The target was a winged helix-turn-helix transcriptional regulator from Halorussus.

Target sequence: MTGDAGPLTKTYGHPARLRIVETALAHPDQAFNVRELATESDLDESTVHQHKDFLVDLGILDRVSLGRIDGYQLADSELARVGQEWRDLHHDRLNALENDTETAIEDFYGVANHK

Starting binder sequence: SEEIKELIVELKKLKKRIKRLIRELAEELEEEEDSEITRGAIFFAEILLREVRKAIKKLKKKAAAEDDDEEEEEEEEEEEEEEEEELLELAASQ

Predicted structure:
């Protein structure tokens, strides 16, 4: 069950869906309306509208209320949690091994802020 | 090199967790009518699994290149994830 899974791969592998997921993983505590998702994902609003409900059904996003409109935020599902763990390892550990100069600067400011 | 080994351990833990998730989703497919949503969730989990496997392979190569005078292999007791899948993928690429 590796690699090309036929029609499902084409349907579910849409690049826009992956961009939206990356945005949600980068901001796990933030709820976005459609415009904000589009801006952060570098997508048109119509594209976000095309895919948001599928990602909610999948359990990667939760639909939440932002008062009068719907918002979307990273879900509390096992699928979302493993995605978050992958992103944390990739961003915090794998990238640090490839760029020593940026890591040194971030560590310095991180210590000062006591993060 | 110590950080590389720690990261490999964490990635192996994540790999096991994703494999468990995929197994549980596959059981849902057997229980319910063929669900397009469950198939989609499996697909996303498989993308993550592929990326984690690639990261483990890259780090193992990097660790071997840095520690050619000694190898530290301490994780033989938790071997639920055998190298069979990695070897199978390597063999399939030939």

All structures and binding changes here were computed from modelled interfaces, not measured.

## Design 1: F43->W

Predicted affinity was essentially unchanged by F43->W, in the binder's second helix. Phenylalanine had rested against target T9, Y12 and G13; tryptophan kept Y12 and G13 but exchanged T9 for L18. The larger ring apparently fitted without adding much, and the starting binder remained the parent sequence.

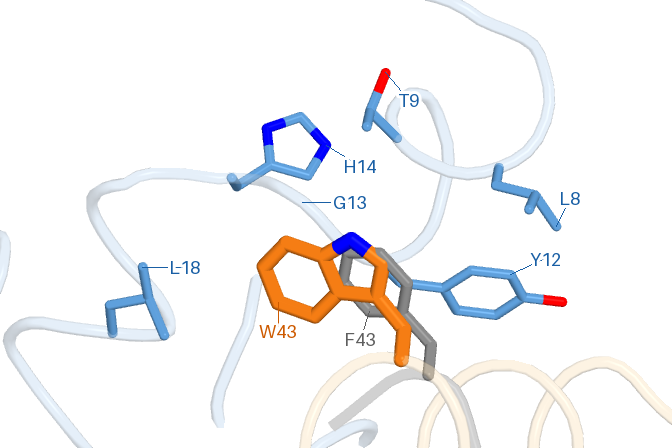
F43->W near target Y12, G13 and L18, with the old side chain gray, the new one orange and target residues blue. In every panel, a dashed line is a polar contact in that particular model; the description keeps to bonds found in a majority of the models.

## Design 2: E81->P

With E81->P, the binder was predicted to bind about as well as before. Proline can disrupt a helix, but neither residue at this third-helix position made lasting contact with the target. We kept the glutamate.

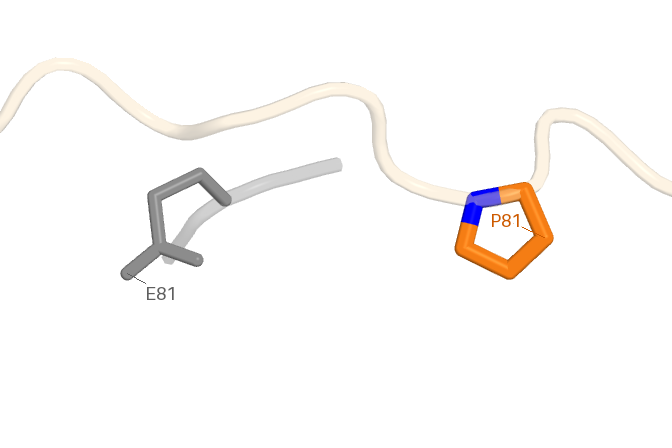
E81->P, with the old binder overlaid on the new pose and no target residue close enough to draw.

## Design 3: L48->I

L48->I also left predicted affinity level. In the second helix, leucine had lain against target V82, G83 and W86. Isoleucine, equally hydrophobic but branched nearer the backbone, lost G83, and binder E6 lost its salt bridge to target R93. Neither loss seemed costly, but the substitution was not retained.

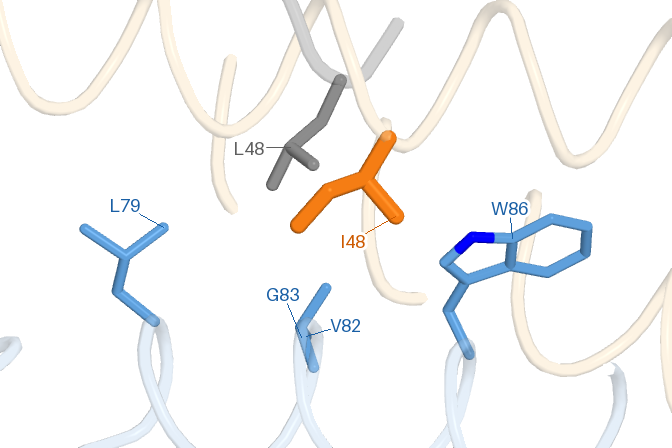
L48->I beside target V82, G83 and W86.

## Design 4: L21->Y

The L21->Y design was predicted to bind worse and was dropped. Both side chains, in the first helix, touched target E78 and L79, so the contacts did not explain the decline. A bulky ring with a hydroxyl may simply have suited that spot less well.

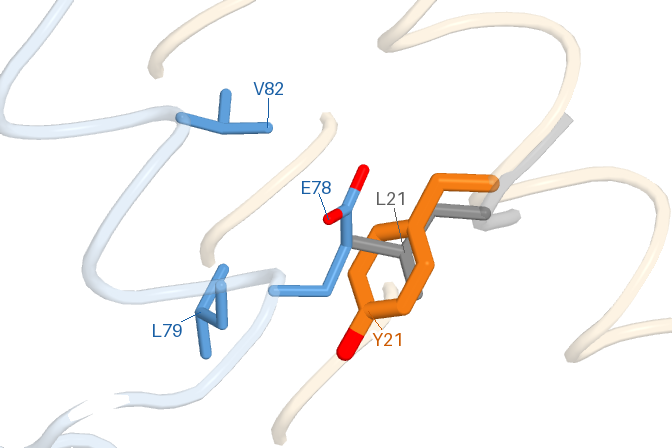
L21->Y with target E78, L79 and V82.

## Design 5: L7->I

L7->I made no appreciable difference to predicted affinity. This first-helix leucine had touched target R93, L94 and L97. Isoleucine gave up L94, while new contacts appeared elsewhere, including binder I4 with target L97. A similarly sized aliphatic residue seemed acceptable, and the parent sequence stood.

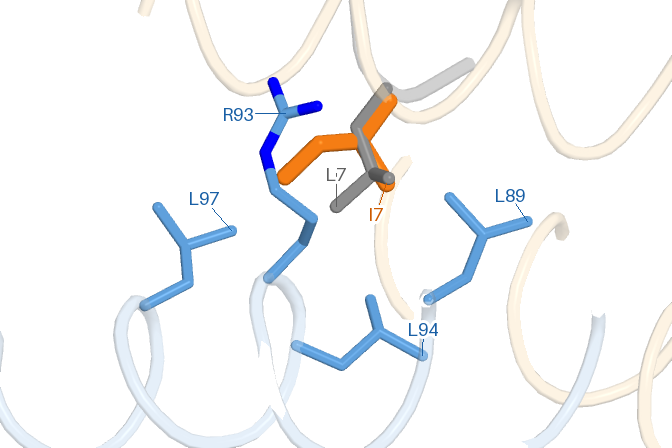
L7->I near target R93, L94 and L97.

## Design 6: L7->F

Predicted affinity was lower with L7->F. The ring met target L89 and R93 but neither L94 nor L97, and the salt bridge from binder E6 to target R93 disappeared. Perhaps the ring could not settle against those leucines as an aliphatic chain did. Leucine stayed.

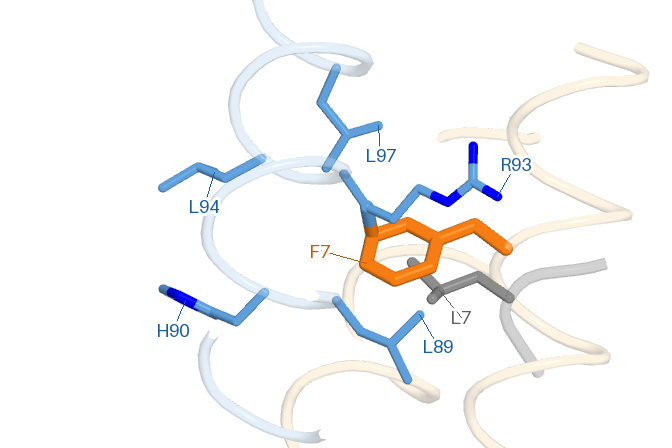
L7->F among target L89, R93, L94 and L97.

## Design 7: E46->D

After E46->D, predicted binding was much the same. Neither acid engaged the target consistently from this second-helix position. Contacts appeared elsewhere, such as binder F43 with target L8, without evident benefit, so the substitution was left behind.

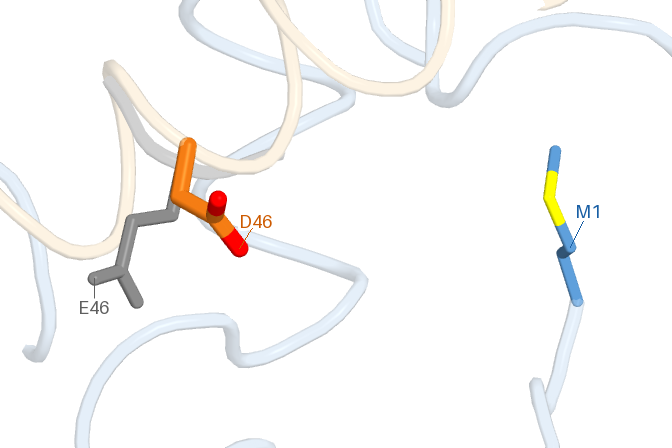
E46->D with target M1.

## Design 8: L14->V

L14->V lowered predicted affinity and was discarded. From the first helix, leucine had reached target V82, E85 and W86, whereas valine touched only E85. The shorter chain probably left the hydrophobic surface of V82 and W86 less well covered.

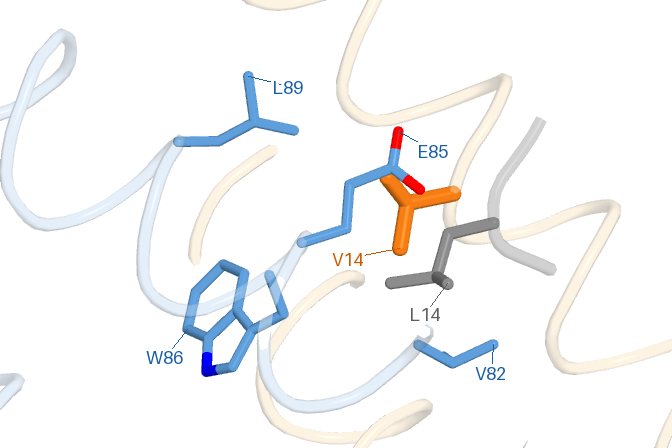
L14->V facing target V82, E85 and W86.

## Design 9: L48->F

The binder carrying L48->F was predicted to bind better. Phenylalanine kept target V82 and G83, let go of W86, and reached L25 and L79. Binder F44 also gained target R17 and L55, although binder E6 lost its salt bridge. The ring likely filled hydrophobic space beyond the reach of leucine or isoleucine, helped by G83 having no side chain. This became the parent sequence.

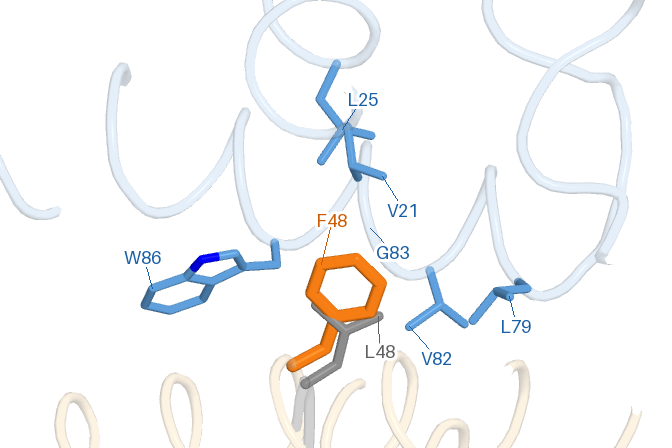
L48->F among target L25, L79, V82, G83 and W86.

## Design 10: E84->D

Predicted affinity was higher with E84->D. Neither residue at this third-helix position had a persistent target contact. Elsewhere, binder L7 gained target L89 and binder F44 gained target I60, while binder E36 lost target Y12. Any effect was presumably indirect, and the contacts gave no clear cause. The new parent sequence carried both F48 and D84.

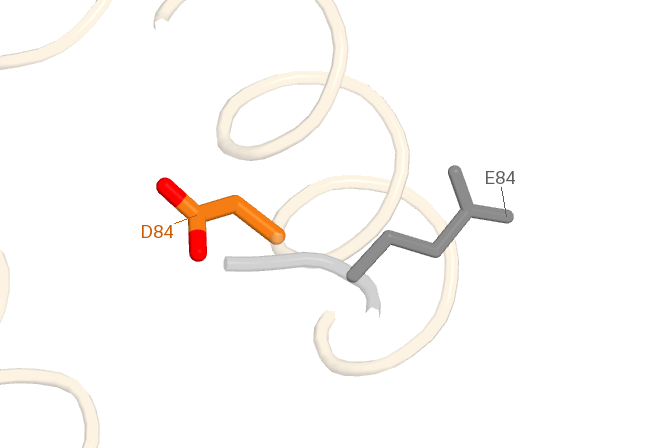
E84->D, with the old binder superimposed on the new pose and no target residue near enough to show.

## Design 11: A41->W

With A41->W, the binder was predicted to bind far worse. This second-helix alanine had only grazed target L58 and L79. Tryptophan pressed against both, reached E78 and hydrogen-bonded to the L58 backbone. However, binder L14 and R17 lost target V82, and R17 lost its salt bridge to target E78. The large ring may have wedged the first helix away, so its new contacts came at a price. We kept alanine.

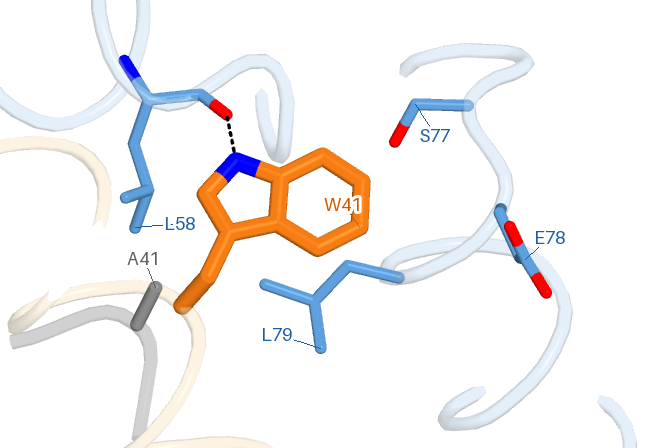
A41->W beside target L58, E78 and L79.

## Design 12: F48->H

F48->H gave lower predicted affinity and was rejected. Histidine lost the parent sequence's contacts with target L25, I60 and L79, touching V82, G83 and W86 much as leucine had. An aromatic ring alone was apparently insufficient: this smaller, polar one seemed a poor match for the hydrophobic pocket.

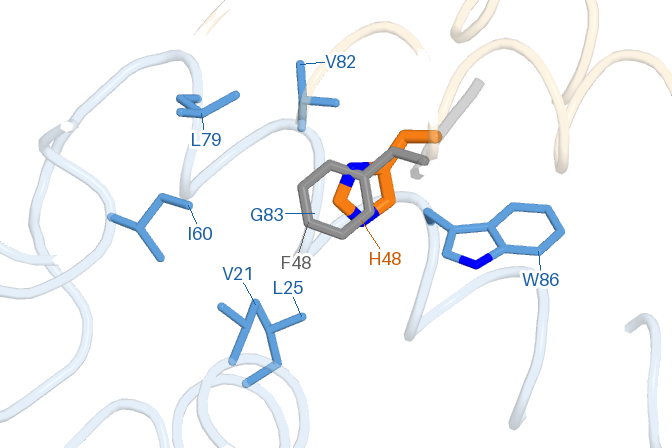
F48->H with target L25, I60, L79, V82, G83 and W86.

## Design 13: E51->D

Predicted affinity fell with E51->D, in the second helix. Both acids touched target W86, but binder F44 and F48 lost target I60, and binder I47 lost target L18. Aspartate holds its charge closer to the backbone and favors helices less, which might have disturbed the neighboring packing. Glutamate remained.

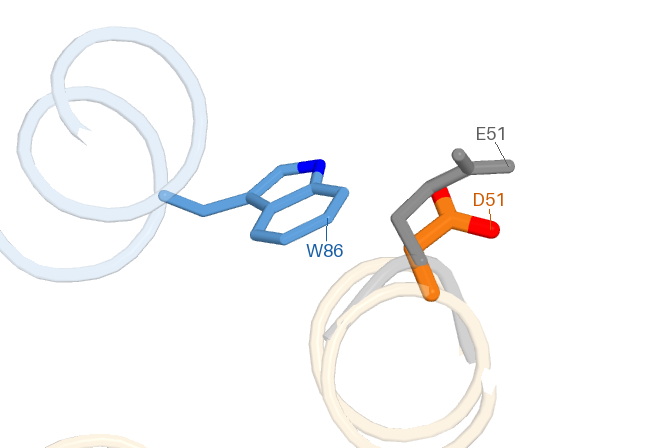
E51->D against target W86.

## Design 14: E46->L

The E46->L design was predicted to bind on a par with the parent sequence, which we kept. Like both acids tried here, leucine formed no stable target contact. Extra hydrophobicity apparently offered little without a surface to cover.

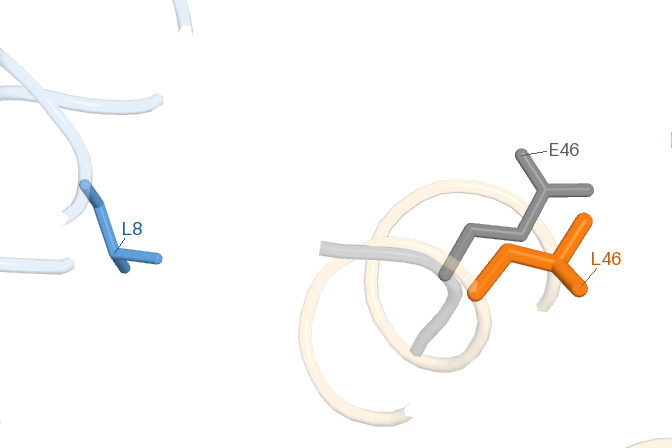
E46->L near target L8.

## Design 15: L7->R

L7->R was predicted to bind worse and was set aside. Arginine kept target L89 and R93 but lost L94, and placed a positive charge close to R93. Since isoleucine had lost L94 without penalty, charge repulsion was the more plausible cause.

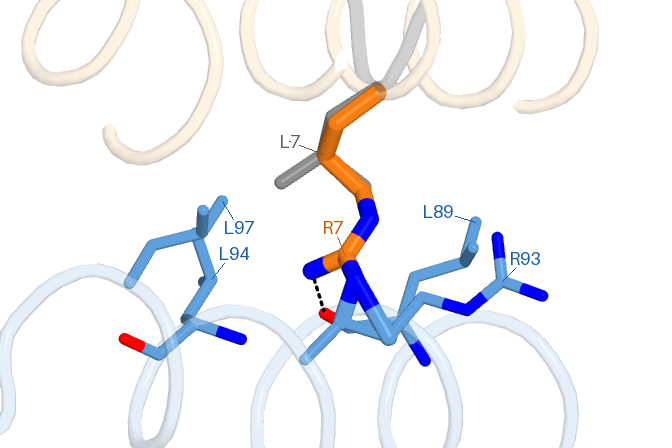
L7->R beside target L89, R93 and L94.

## Design 16: F43->L

Predicted affinity held roughly constant with F43->L. Leucine gave up the ring's contacts with target Y12 and G13, and binder I47 lost target L18. Together with the tryptophan result, this suggested that position 43 contributed little. The parent sequence was unchanged.

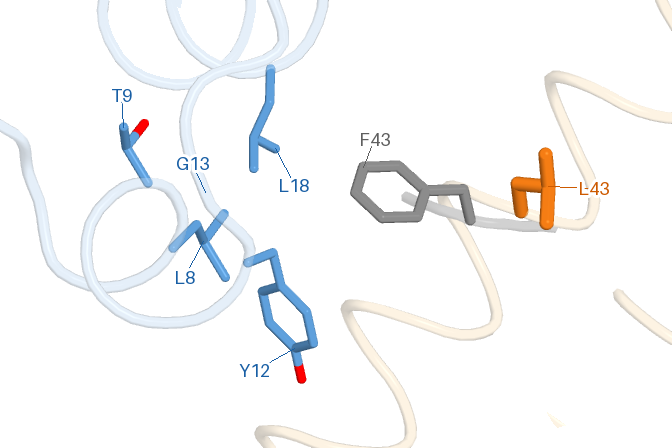
F43->L near target Y12, G13 and L18.

## Design 17: I37->L

For I37->L, predicted affinity was lower. In the second helix, isoleucine had touched target F54, D57 and L58, and leucine lost L58. With size unchanged, the position of the branch probably mattered. Isoleucine was retained.

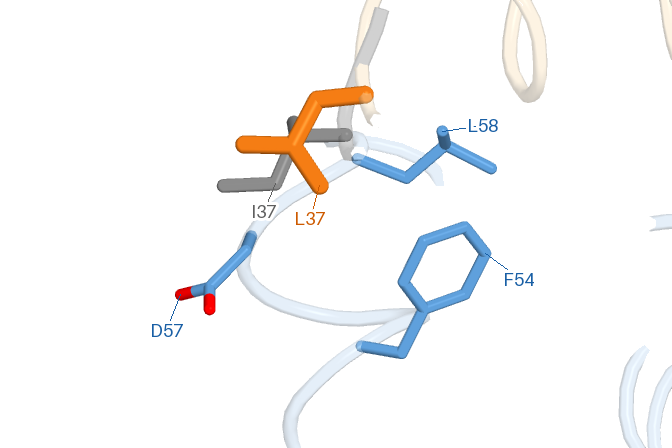
I37->L with target F54, D57 and L58.

## What the predictions favored

The best binder was design 10, combining L48->F + E84->D, and it was predicted to bind far better than the start.

Final binder sequence: SEEIKELIVELKKLKKRIKRLIRELAEELEEEEDSEITRGAIFFAEIFLREVRKAIKKLKKKAAAEDDDEEEEEEEEEEEEEEDEELLELAASQ

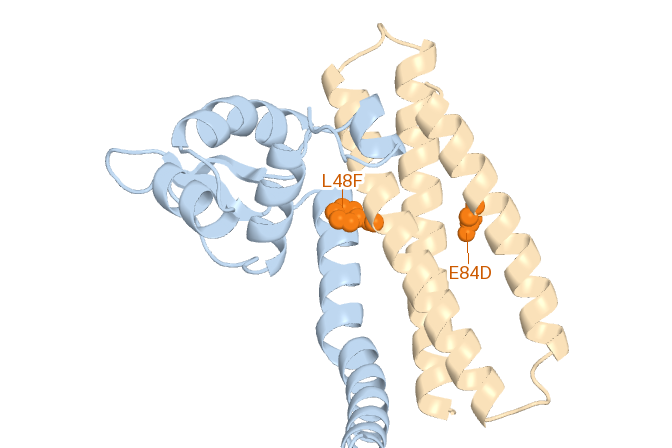
The final complex, with the target pale blue, the binder pale orange and side chains differing from the start as orange spheres.

The predictions favored a hydrophobic core fitted closely to the target. Binder position 48 did best with a large nonpolar ring reaching target L25, I60, L79 and V82. Nearby, binder F44, never substituted, covered target L18, V21, L55, L58, I60 and L79. Leucine was favored at binder position 14, against target V82 and W86, and at 21, against target E78 and L79. So were a medium aliphatic residue at binder position 7, isoleucine at 37 against target L58, and glutamate at 51 against target W86.

Binder R17 formed modelled salt bridges with target E78 and E85, as did binder K58 with target E98, though neither was varied. Aspartate was preferred at binder position 84 for unclear reasons, while 43, 46 and 81 tolerated the changes tried. The predictions argued against aromatic bulk at binder positions 7, 21 and especially 41, shorter chains at 14 and 51, a polar ring at 48, and positive charge beside target R93.